Editing a minibinder against an ArsR family regulatory protein

The target was a bacterial ArsR family regulatory protein from Thiotrichales.

Target sequence: MSSITNFLKVISDKNRLIILYVLNKNTLCVCDIQKLISLTQGALSIQLKNLVTTGLLESFKQGKWVFYKLDKNIPKYQLNILNELFKQVDKDEEVQQIISRLEISEICKI

Starting binder sequence: SDDAEKEMRELLKGAMARIAKIIREELKKDDKNDKDDKKEIKKPLKNLKDLLKNYFRGFYRKIIKKGA

The two are predicted to dock like this:
């Protein structure tokens, strides 16, 4: 399976696209990301690990918490595709309402 | 309105065309036979288009309600 095919499969999921969209603008821990996604914390952790393994996210520890952000080494063509997708997510008022209510936890602030 | 719907369809068409162009240019970098790669990207690319349609459809519904 080519890297292009795998990339397209990974981003063709509503939850994963929303996660990528939010992390394009924020560095967040699991608890804050979970506020935006209808997944259990366990299921969300699996999705985040998959996105790290795929090379789309990177993680780091600060204190006892794990934080996520977009990987700085994403191939340029993949970032260009993601930016086209993010323009469409920008237009979805339901997603924007959910994001507008995001309050970053004091525990997860860097 | 029909104008708002047409604009949304053109935005999706434009986005998919730009994505398709990016993919074609990346495939050209591999001098190997890319025939199998082109077949394997068809379904994921269609699934991506369908996902974007859901976002446009939601936005379009809200525009229609606000305009009424």
């Amino acid at each position: 399976m080519s890297s292009i095919t795998n990339f397209l499969k990974v981003i063709s999921d509503k939850n994963r696209l929303i996660i990528l969209y939010v992390l394009n603008k924020n560095t967040l821990c699991v608890c804050d990301i979970q506020k935006l996604i209808s997944l259990t914390q366990g299921a969300l952790s699996i999705q985040l690990k998959n996105l790290v393994t795929t090379g789309l996210l990177e993680s780091f520890k600060q204190g006892k918490w794990v934080f996520y952000k977009l990987d700085k080494n994403i191939p340029k063509y993949q970032l260009n595709i993601l930016n086209e997708l993010f323009k469409q997510v920008d237009k979805d008022e339901e997603v924007q309402q959910i994001i507008s209510r995001l309050e970053i936890s004091e525990i997860c602030k860097i | 309105s029909d104008d708002a719907e047409k604009e949304m369809r053109e935005l999706l068409k434009g986005a998919m065309a730009r994505i398709a162009k990016i993919i074609r240019e990346e495939l050209k970098k591999d001098d190997k036979n890319d025939k199998d790669d082109k077949k394997e990207i068809k379904k994921p690319l269609k699934n991506l288009k369908d996902l974007l349609k859901n976002y446009f459809r939601g936005f379009y519904r809200k525009i229609i309600k606000k305009g009424a």

All structures and outcomes here came from computational predictions of the binding interface, and none was measured.

Trial 1 made Ile23Val, Glu26Leu and Ile41Gly. With these edits, predicted binding was far poorer, so the start remained the working design. Binder Ile23 and Ile41 had both rested on target Leu8, with Ile41 also reaching Thr5, while binder Glu26 lay against target Ile4 and Tyr77. The variant could not be placed reliably on the target. Shrinking both isoleucines plausibly uncovered Leu8, and glycine can destabilize a helix, but no single edit could be blamed.

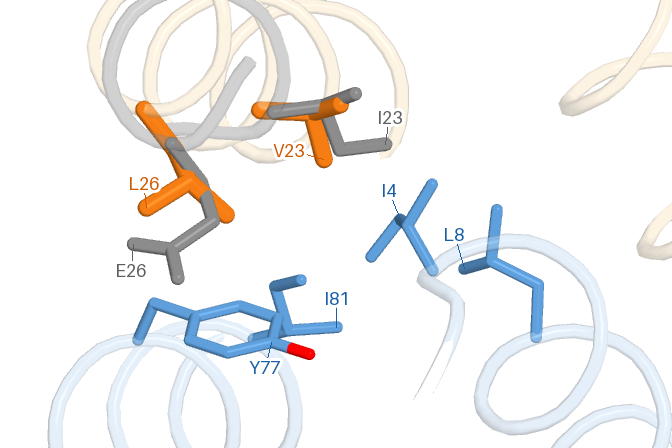
Ile23Val and Glu26Leu near target Ile4, Leu8, Tyr77 and Ile81, with old side chains gray, new ones orange and target residues blue. Each close-up shows one of several predicted models, with close polar atoms joined by dashes; the discussion ignores those that don't recur across predictions.

In trial 2, what Ile41Ala, Leu51Asp and Phe59Tyr did to predicted binding was reduce it, and they were dropped. Binder Ala41 only grazed target Thr5 and Leu8. Binder Leu51 had covered target Ser12, Asp13 and Lys14, whereas aspartate hardly reached the first two, and Tyr59 lost the phenylalanine's contact with target Lys91. Thinner packing was a likely cause, perhaps compounded by a negative charge near target Asp13.

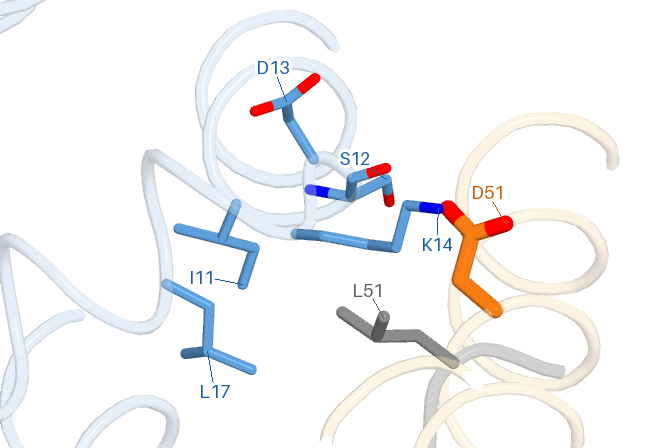
Leu51Asp beside target Ser12, Asp13 and Lys14.

In trial 3, the Tyr55Met and Ile63Leu variant was predicted to perform on par with the working design and was not kept. Binder Tyr55 had lain against target Lys14 and Asp92. Methionine retained Asp92 and exchanged Lys14 for Val89, apparently an even trade. Binder position 63 had no consistent contact with either side chain in place.

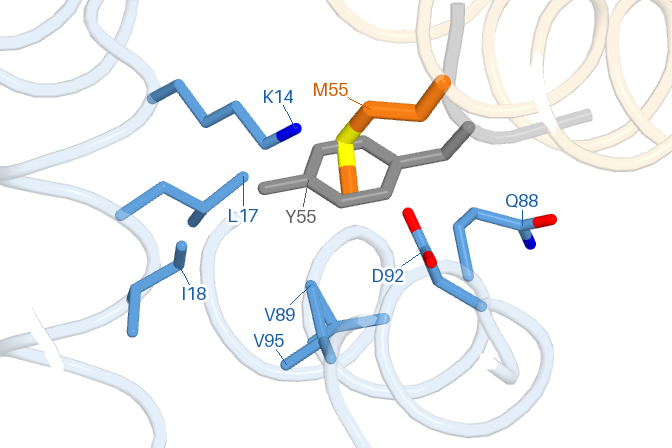
Tyr55Met among target Lys14, Ile18, Val89 and Asp92.

Trial 4 made Glu26Arg, Glu40Met and Lys62Ser. Predicted binding afterward was tentatively unchanged, and the working design stood. Binder Arg26 met target Ile4 and Tyr77 as glutamate had, suggesting that reach mattered more there than charge. Binder Met40 only brushed target Thr5, much like the old glutamate, and Ser62 replaced packing against target Glu93 with a hydrogen bond.

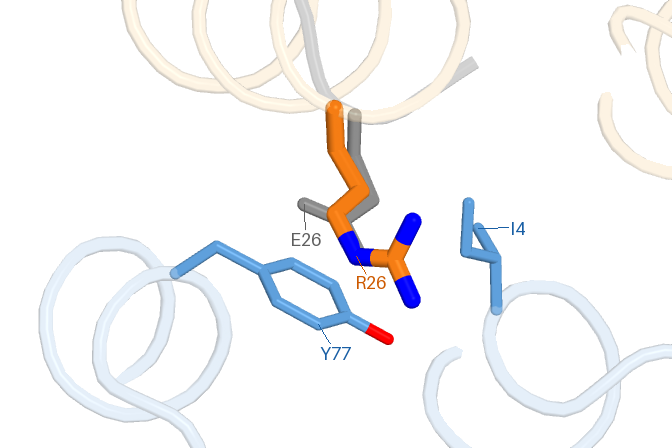
Glu26Arg beside target Ile4 and Tyr77.

In trial 5, Arg18Lys and Ile23Arg likely made a far looser binder, according to the prediction, and were discarded. Binder Arg18 had formed a salt bridge with target Glu84, and Ile23 had sat against target Leu8. No dependable binding arrangement emerged for the variant. Either edit might have contributed, though burying a charged arginine beside a leucine is usually costly.

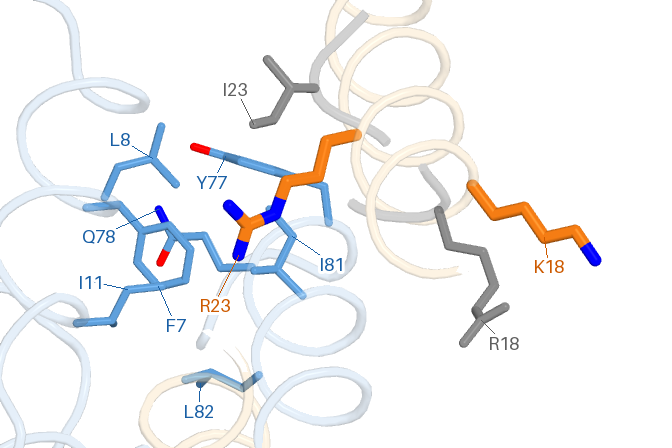
Ile23Arg and Arg18Lys laid onto the earlier design's pose, with target Leu8, Ile11, Tyr77 and Ile81.

Trial 6 paired Arg18Lys with Glu40Asn. With these edits, binding was expected to be comparable, and neither was kept. Binder Lys18 still leaned on target Glu84 but lost the salt bridge and sat near the like charge of target Lys87. Binder Asn40 settled against target Thr5, which glutamate had only skimmed. Since lysine was tolerated here, Ile23Arg was the likelier culprit in trial 5.

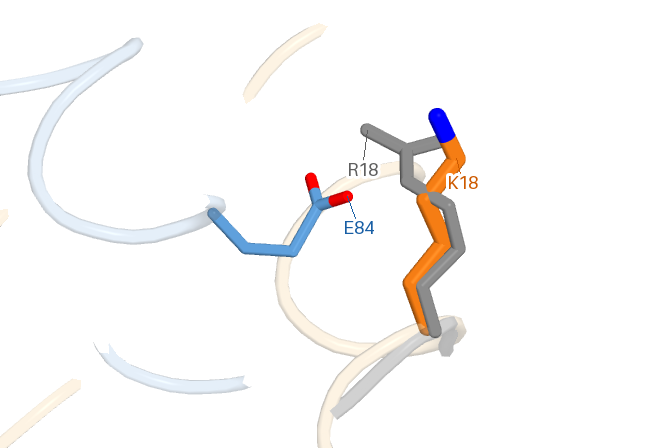
Arg18Lys beside target Glu84.

In trial 7, what Leu27Lys, Ile41Tyr and Asn47Lys did to modelled binding was essentially nothing, so the working design stayed. Binder Lys27 held on to target Ile4, Tyr41 kept target Thr5 and Leu8, and Lys47 firmed up a faint contact with target Ser12. Binder Glu40 also gained a hydrogen bond to the backbone of target Ser2. Compared with the glycine and alanine variants, this suggested that position 41 accepted extra bulk more readily than trimming.

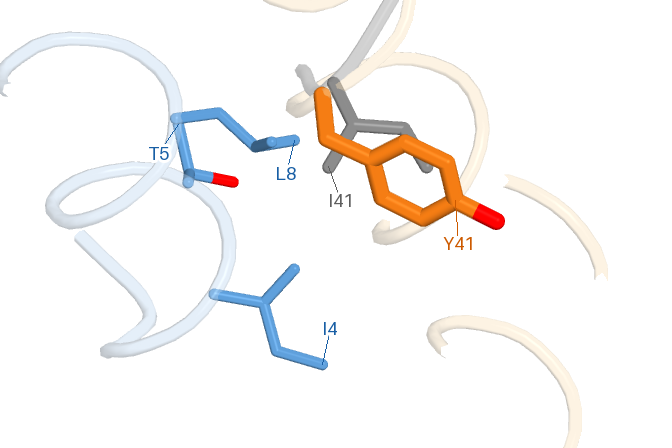
Ile41Tyr beside target Ile4, Thr5 and Leu8.

In trial 8, the Ile22Ala and Leu48Glu variant performed far worse than the working design in the prediction and was dropped. Binder Ile22 had nestled against target Tyr77, Asn80 and Ile81, and Leu48 against target Ile11, Ser12 and Leu85. The variant had no trustworthy placement. Removing bulk from one binder helix while putting a charge into the other's nonpolar face probably undermined the interface core.

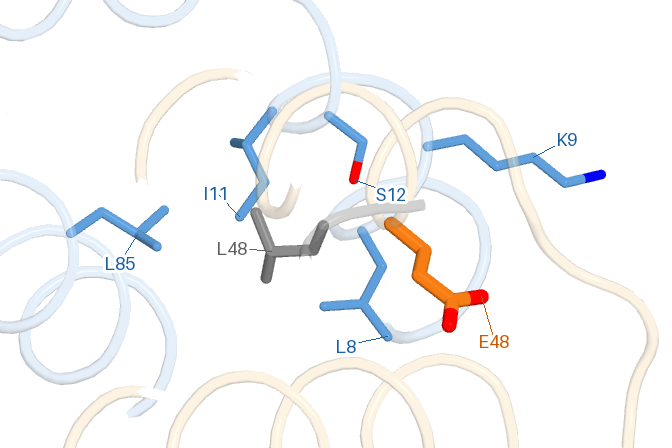
Leu48Glu laid onto the earlier design's pose, near target Leu8, Ile11, Ser12 and Leu85.

Trial 9 made Asn47Arg and Phe59His. Computed binding afterward appeared unchanged, and the edits were not retained. Binder Arg47, like asparagine, scarcely reached target Ser12, and His59 only grazed target Lys91, where phenylalanine had packed. Elsewhere, binder Asp37 gained a hydrogen bond to target Ser2 while Tyr55 lost target Lys14, changes that may have offset each other.

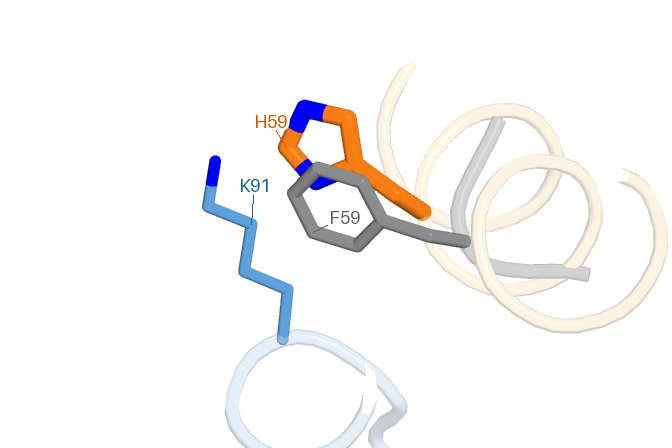
Phe59His beside target Lys91.

In trial 10, Ile22Lys and Ile23Met were predicted to make a much looser binder and were rejected. The binder's isoleucines had together covered target Leu8, Tyr77, Asn80 and Ile81, and without them the bound position was uncertain. Lysine introduced charge into a mostly hydrophobic patch, and flexible methionine may have filled it less snugly, but their effects could not be separated.

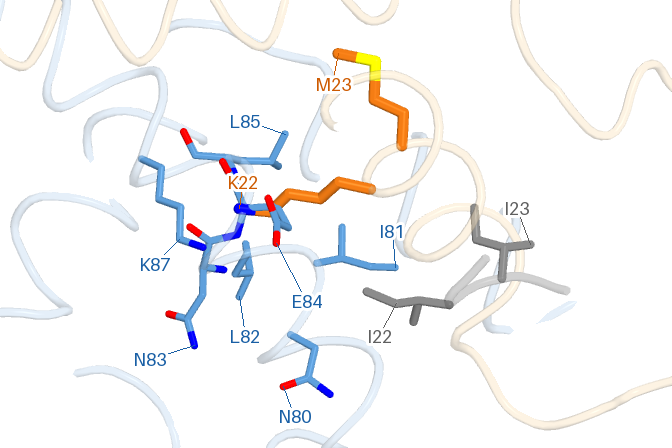
Ile22Lys and Ile23Met laid onto the earlier design's pose, with target Asn80, Ile81, Glu84 and Leu85.

Trial 11 made Pro44Trp, Leu48Ile and Phe56Thr. With these edits, binding was predicted to be better, and the variant became the working design. Binder Trp44 kept proline's contacts with target Leu8 and Lys9 and added Ser12. Binder Ile48 retained target Ile11 and Ser12 while exchanging Leu85 for Leu8, and Thr56 gave up target Gln88.

Nearby, binder Glu40, Ile41 and Leu45 gained packing against target Thr5, Ile4 and Leu8, respectively, although Tyr55 lost target Lys14. Replacing a helical proline with a broad aromatic residue may have seated the binder's second helix better, but the credit belonged to the edits as a group.

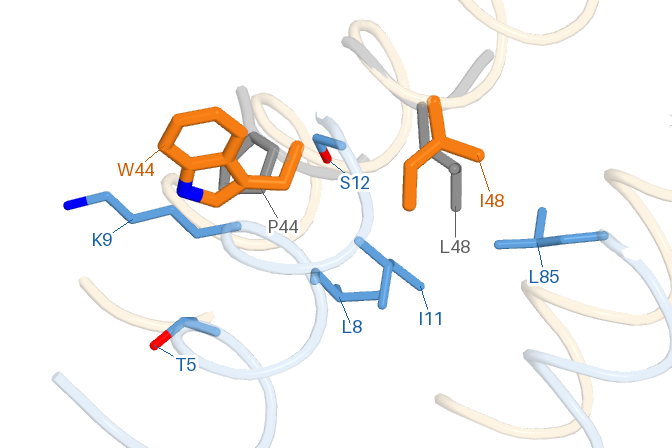
Leu48Ile and Pro44Trp near target Leu8, Lys9, Ile11 and Ser12.

In trial 12, the predicted effect of Asp37His, Trp44Tyr and Lys62Tyr on binding was essentially nil, and the working design stood. Binder Tyr44 kept target Leu8 and Lys9 and reached Thr5 instead of Ser12, so another aromatic ring seemed adequate. Binder His37 stayed marginal, Tyr62 made firmer contact with target Glu93, and binder Ile41 and Leu45 lost some packing.

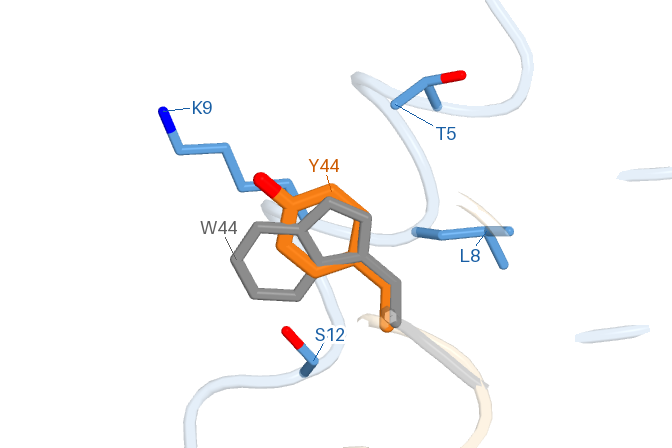
Trp44Tyr near target Thr5, Leu8, Lys9 and Ser12.

In trial 13, the Glu26Ala and Leu51Phe variant was computed to perform worse than the working design and was dropped. Binder Ala26 retained target Tyr77 but lost Ile4, as did binder Leu27. Binder Phe51 kept target Asp13 and Lys14 while trading Ser12 for Leu17. Binder Ile19 and Ile23 both came off target Ile81, though Ile23 picked up Ile4, suggesting that the first helix sat less well.

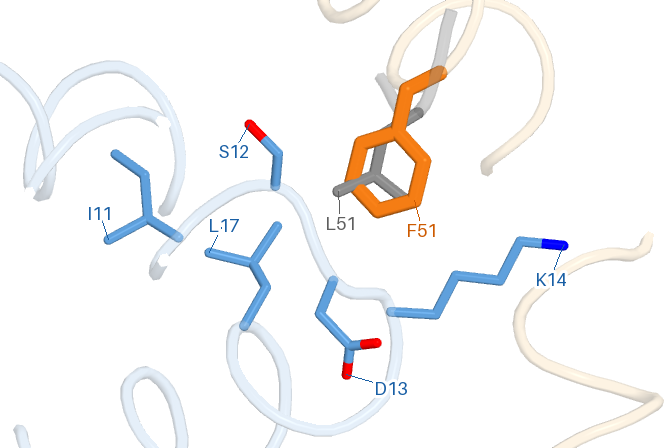
Leu51Phe near target Ser12, Asp13, Lys14 and Leu17.

Trial 14 made Glu40Lys and Leu52Met. Predicted binding afterward was tentatively unchanged, and neither edit was carried forward. Binder Lys40 still lay against target Thr5 despite the charge reversal. Binder Met52 preserved leucine's contacts with target Leu85 and Gln88 and added Leu17, so a similarly sized nonpolar chain apparently served equally well.

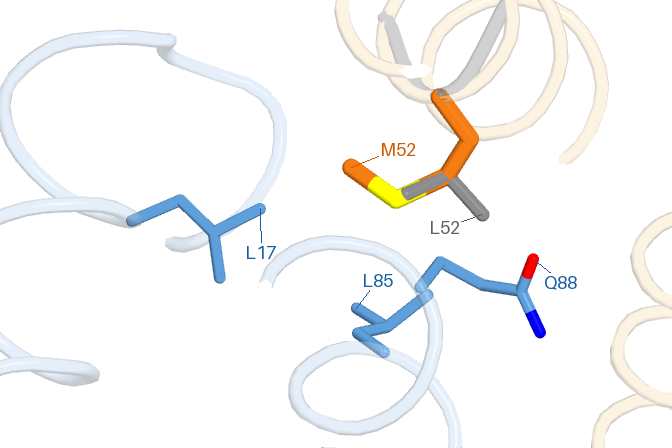
Leu52Met near target Leu17, Leu85 and Gln88.

In trial 15, Asp37Glu and Tyr55Met likely made a tighter binder, by the prediction, and both entered the working design. Binder Asp37 had hardly reached target Ser2, whereas the longer glutamate packed against it and formed a hydrogen bond. Binder Met55 kept tyrosine's contacts with target Ile18, Val89 and Asp92 and added Lys14.

Binder Thr56 now met target Gln88 and Lys91, and Tyr60 also met Lys91, while binder Leu11 and Ala15 eased off that patch. Flexible methionine may have let the second helix settle closer. Tyr55Met had brought no gain in trial 3, so the benefit could have come from Glu37, the changed background or both.

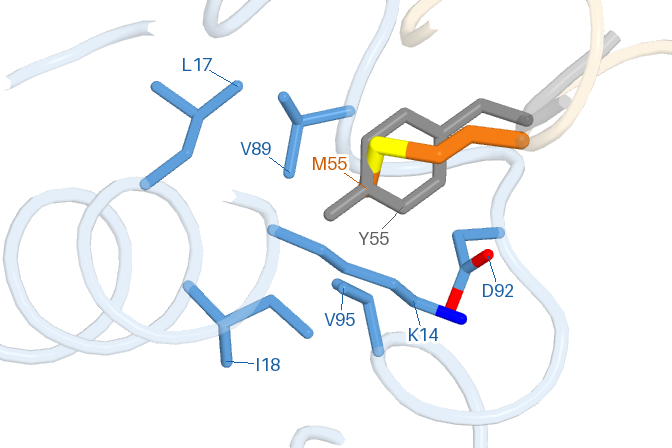
Tyr55Met surrounded by target Lys14, Ile18, Val89 and Asp92.

Trial 16 made Arg18Phe, Glu26Asp and Glu37Ala. With these edits, binding was expected to be poorer, and they were discarded. Binder Phe18 touched target Glu84 but could not form the salt bridge, and Ala37 forfeited the hydrogen bond to target Ser2. Binder Asp26 and Leu27 lost target Ile4, echoing trial 13 and again hinting that position 26 needed length. Any of these losses could have contributed.

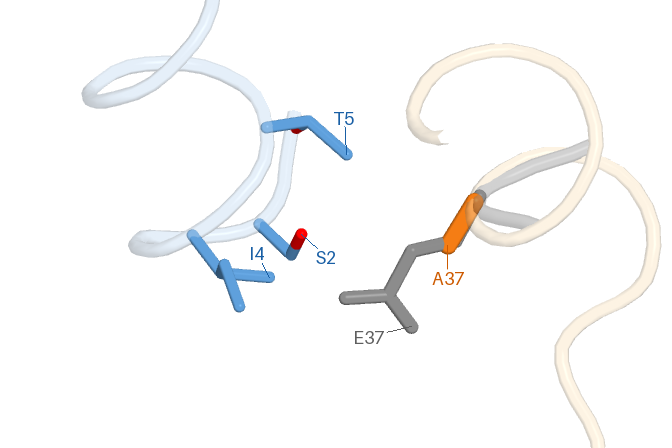
Glu37Ala near target Ser2, Ile4 and Thr5.

In trial 17, what Leu11Met, Ala15Phe and Ile48Tyr did to predicted binding was reduce it sharply, so the working design stayed. At previously marginal positions, binder Met11 reached target Lys91 and Phe15 covered target Glu84, Leu85 and Gln88. Binder Tyr48 met target Leu85 and hydrogen bonded to the backbone of target Ile11, but left Leu8 and Ser12. The whole binder shifted, and its Ile19 lost target Leu85. The larger rings probably crowded the interface despite their new contacts.

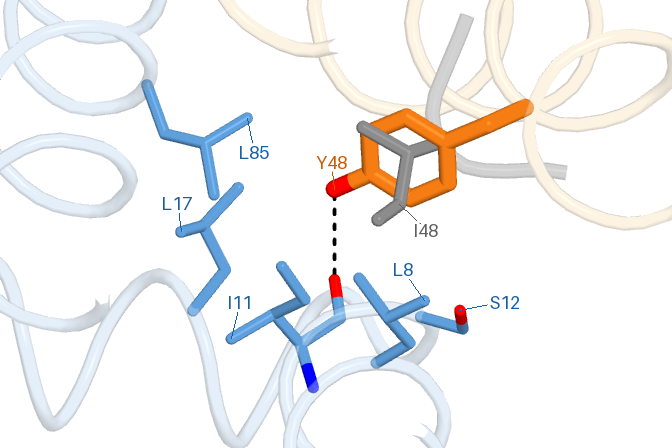
Ile48Tyr among target Leu8, Ile11, Ser12 and Leu85.

In trial 18, the Asp30Glu and Phe59Tyr variant was modelled as on par with the working design and was not kept. Binder Glu30, in a loop, just brushed target Ile4, where aspartate had made no lasting contact. Binder Tyr59 rested on target Lys91 as phenylalanine had, suggesting that the other edits drove the decline in trial 2, although the background differed.

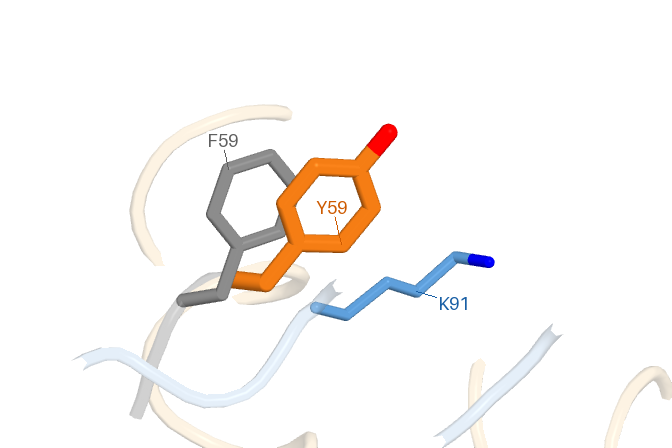
Phe59Tyr beside target Lys91.

Trial 19 made Ala15Ser, Leu52Tyr and Phe59Arg. Predicted binding afterward was tentatively reduced, and the edits were dropped. Binder Ser15 turned faint contacts with target Glu84 and Gln88 into hydrogen bonds, and Tyr52 added target Leu17 to Leu85 and Gln88. However, binder Arg59 lost target Lys91, Met55 lost target Val89, and Thr56 lost target Gln88 and Lys91. Tyrosine's bulk, or repulsion between arginine and Lys91, may have lifted this end of the helix.

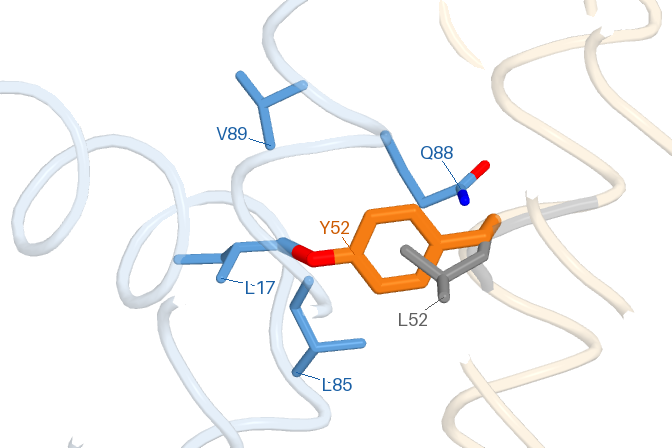
Leu52Tyr near target Leu17, Leu85, Gln88 and Val89.

The best design overall came from trial 15 and carried Asp37Glu, Pro44Trp, Leu48Ile, Tyr55Met and Phe56Thr. It was predicted to bind better than the start, with a confidently modelled interface.

Final binder sequence: SDDAEKEMRELLKGAMARIAKIIREELKKDDKNDKDEKKEIKKWLKNIKDLLKNMTRGFYRKIIKKGA

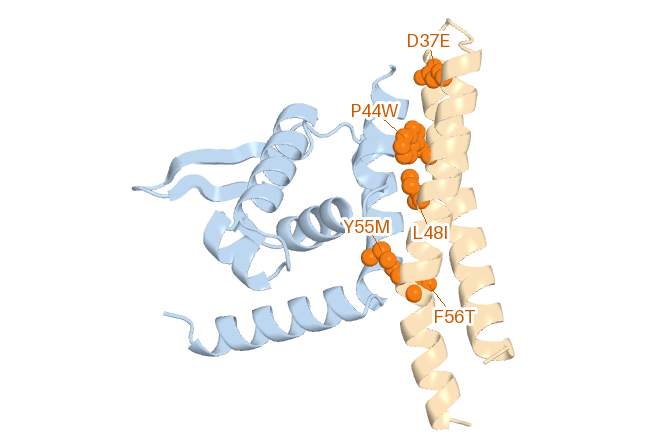
The whole final complex, with the target pale blue, the binder pale orange and side chains that differ from the start as orange spheres.

For this target, the predictions favored a hydrophobic core of medium-sized side chains across two helices. Binder Ile19, Ile22 and Ile23 covered the patch around target Ile81, while binder Ile41, Leu45 and Ile48 gathered around target Leu8. An aromatic residue suited binder position 44, leucine suited 51, and leucine or methionine suited 52, against target Leu85.

Around that core, they favored a long side chain of either charge at binder position 26 to reach target Ile4, and the pairing of Glu37, against target Ser2, with Met55, beside target Ile18 and Val89. Arginine or lysine served at binder position 18, opposite target Glu84, and phenylalanine or tyrosine at 59 could cover target Lys91. Binder positions 40, 47 and 62 tolerated variety.

The changes to avoid, all inferred from combined edits, were charges at binder positions 22, 23, 48 and 51, short side chains at 22, 26 and 41, and probably large rings at 15, 48, 51 and 52. New hydrogen bonds did not rescue predicted binding when the surrounding packing was disturbed.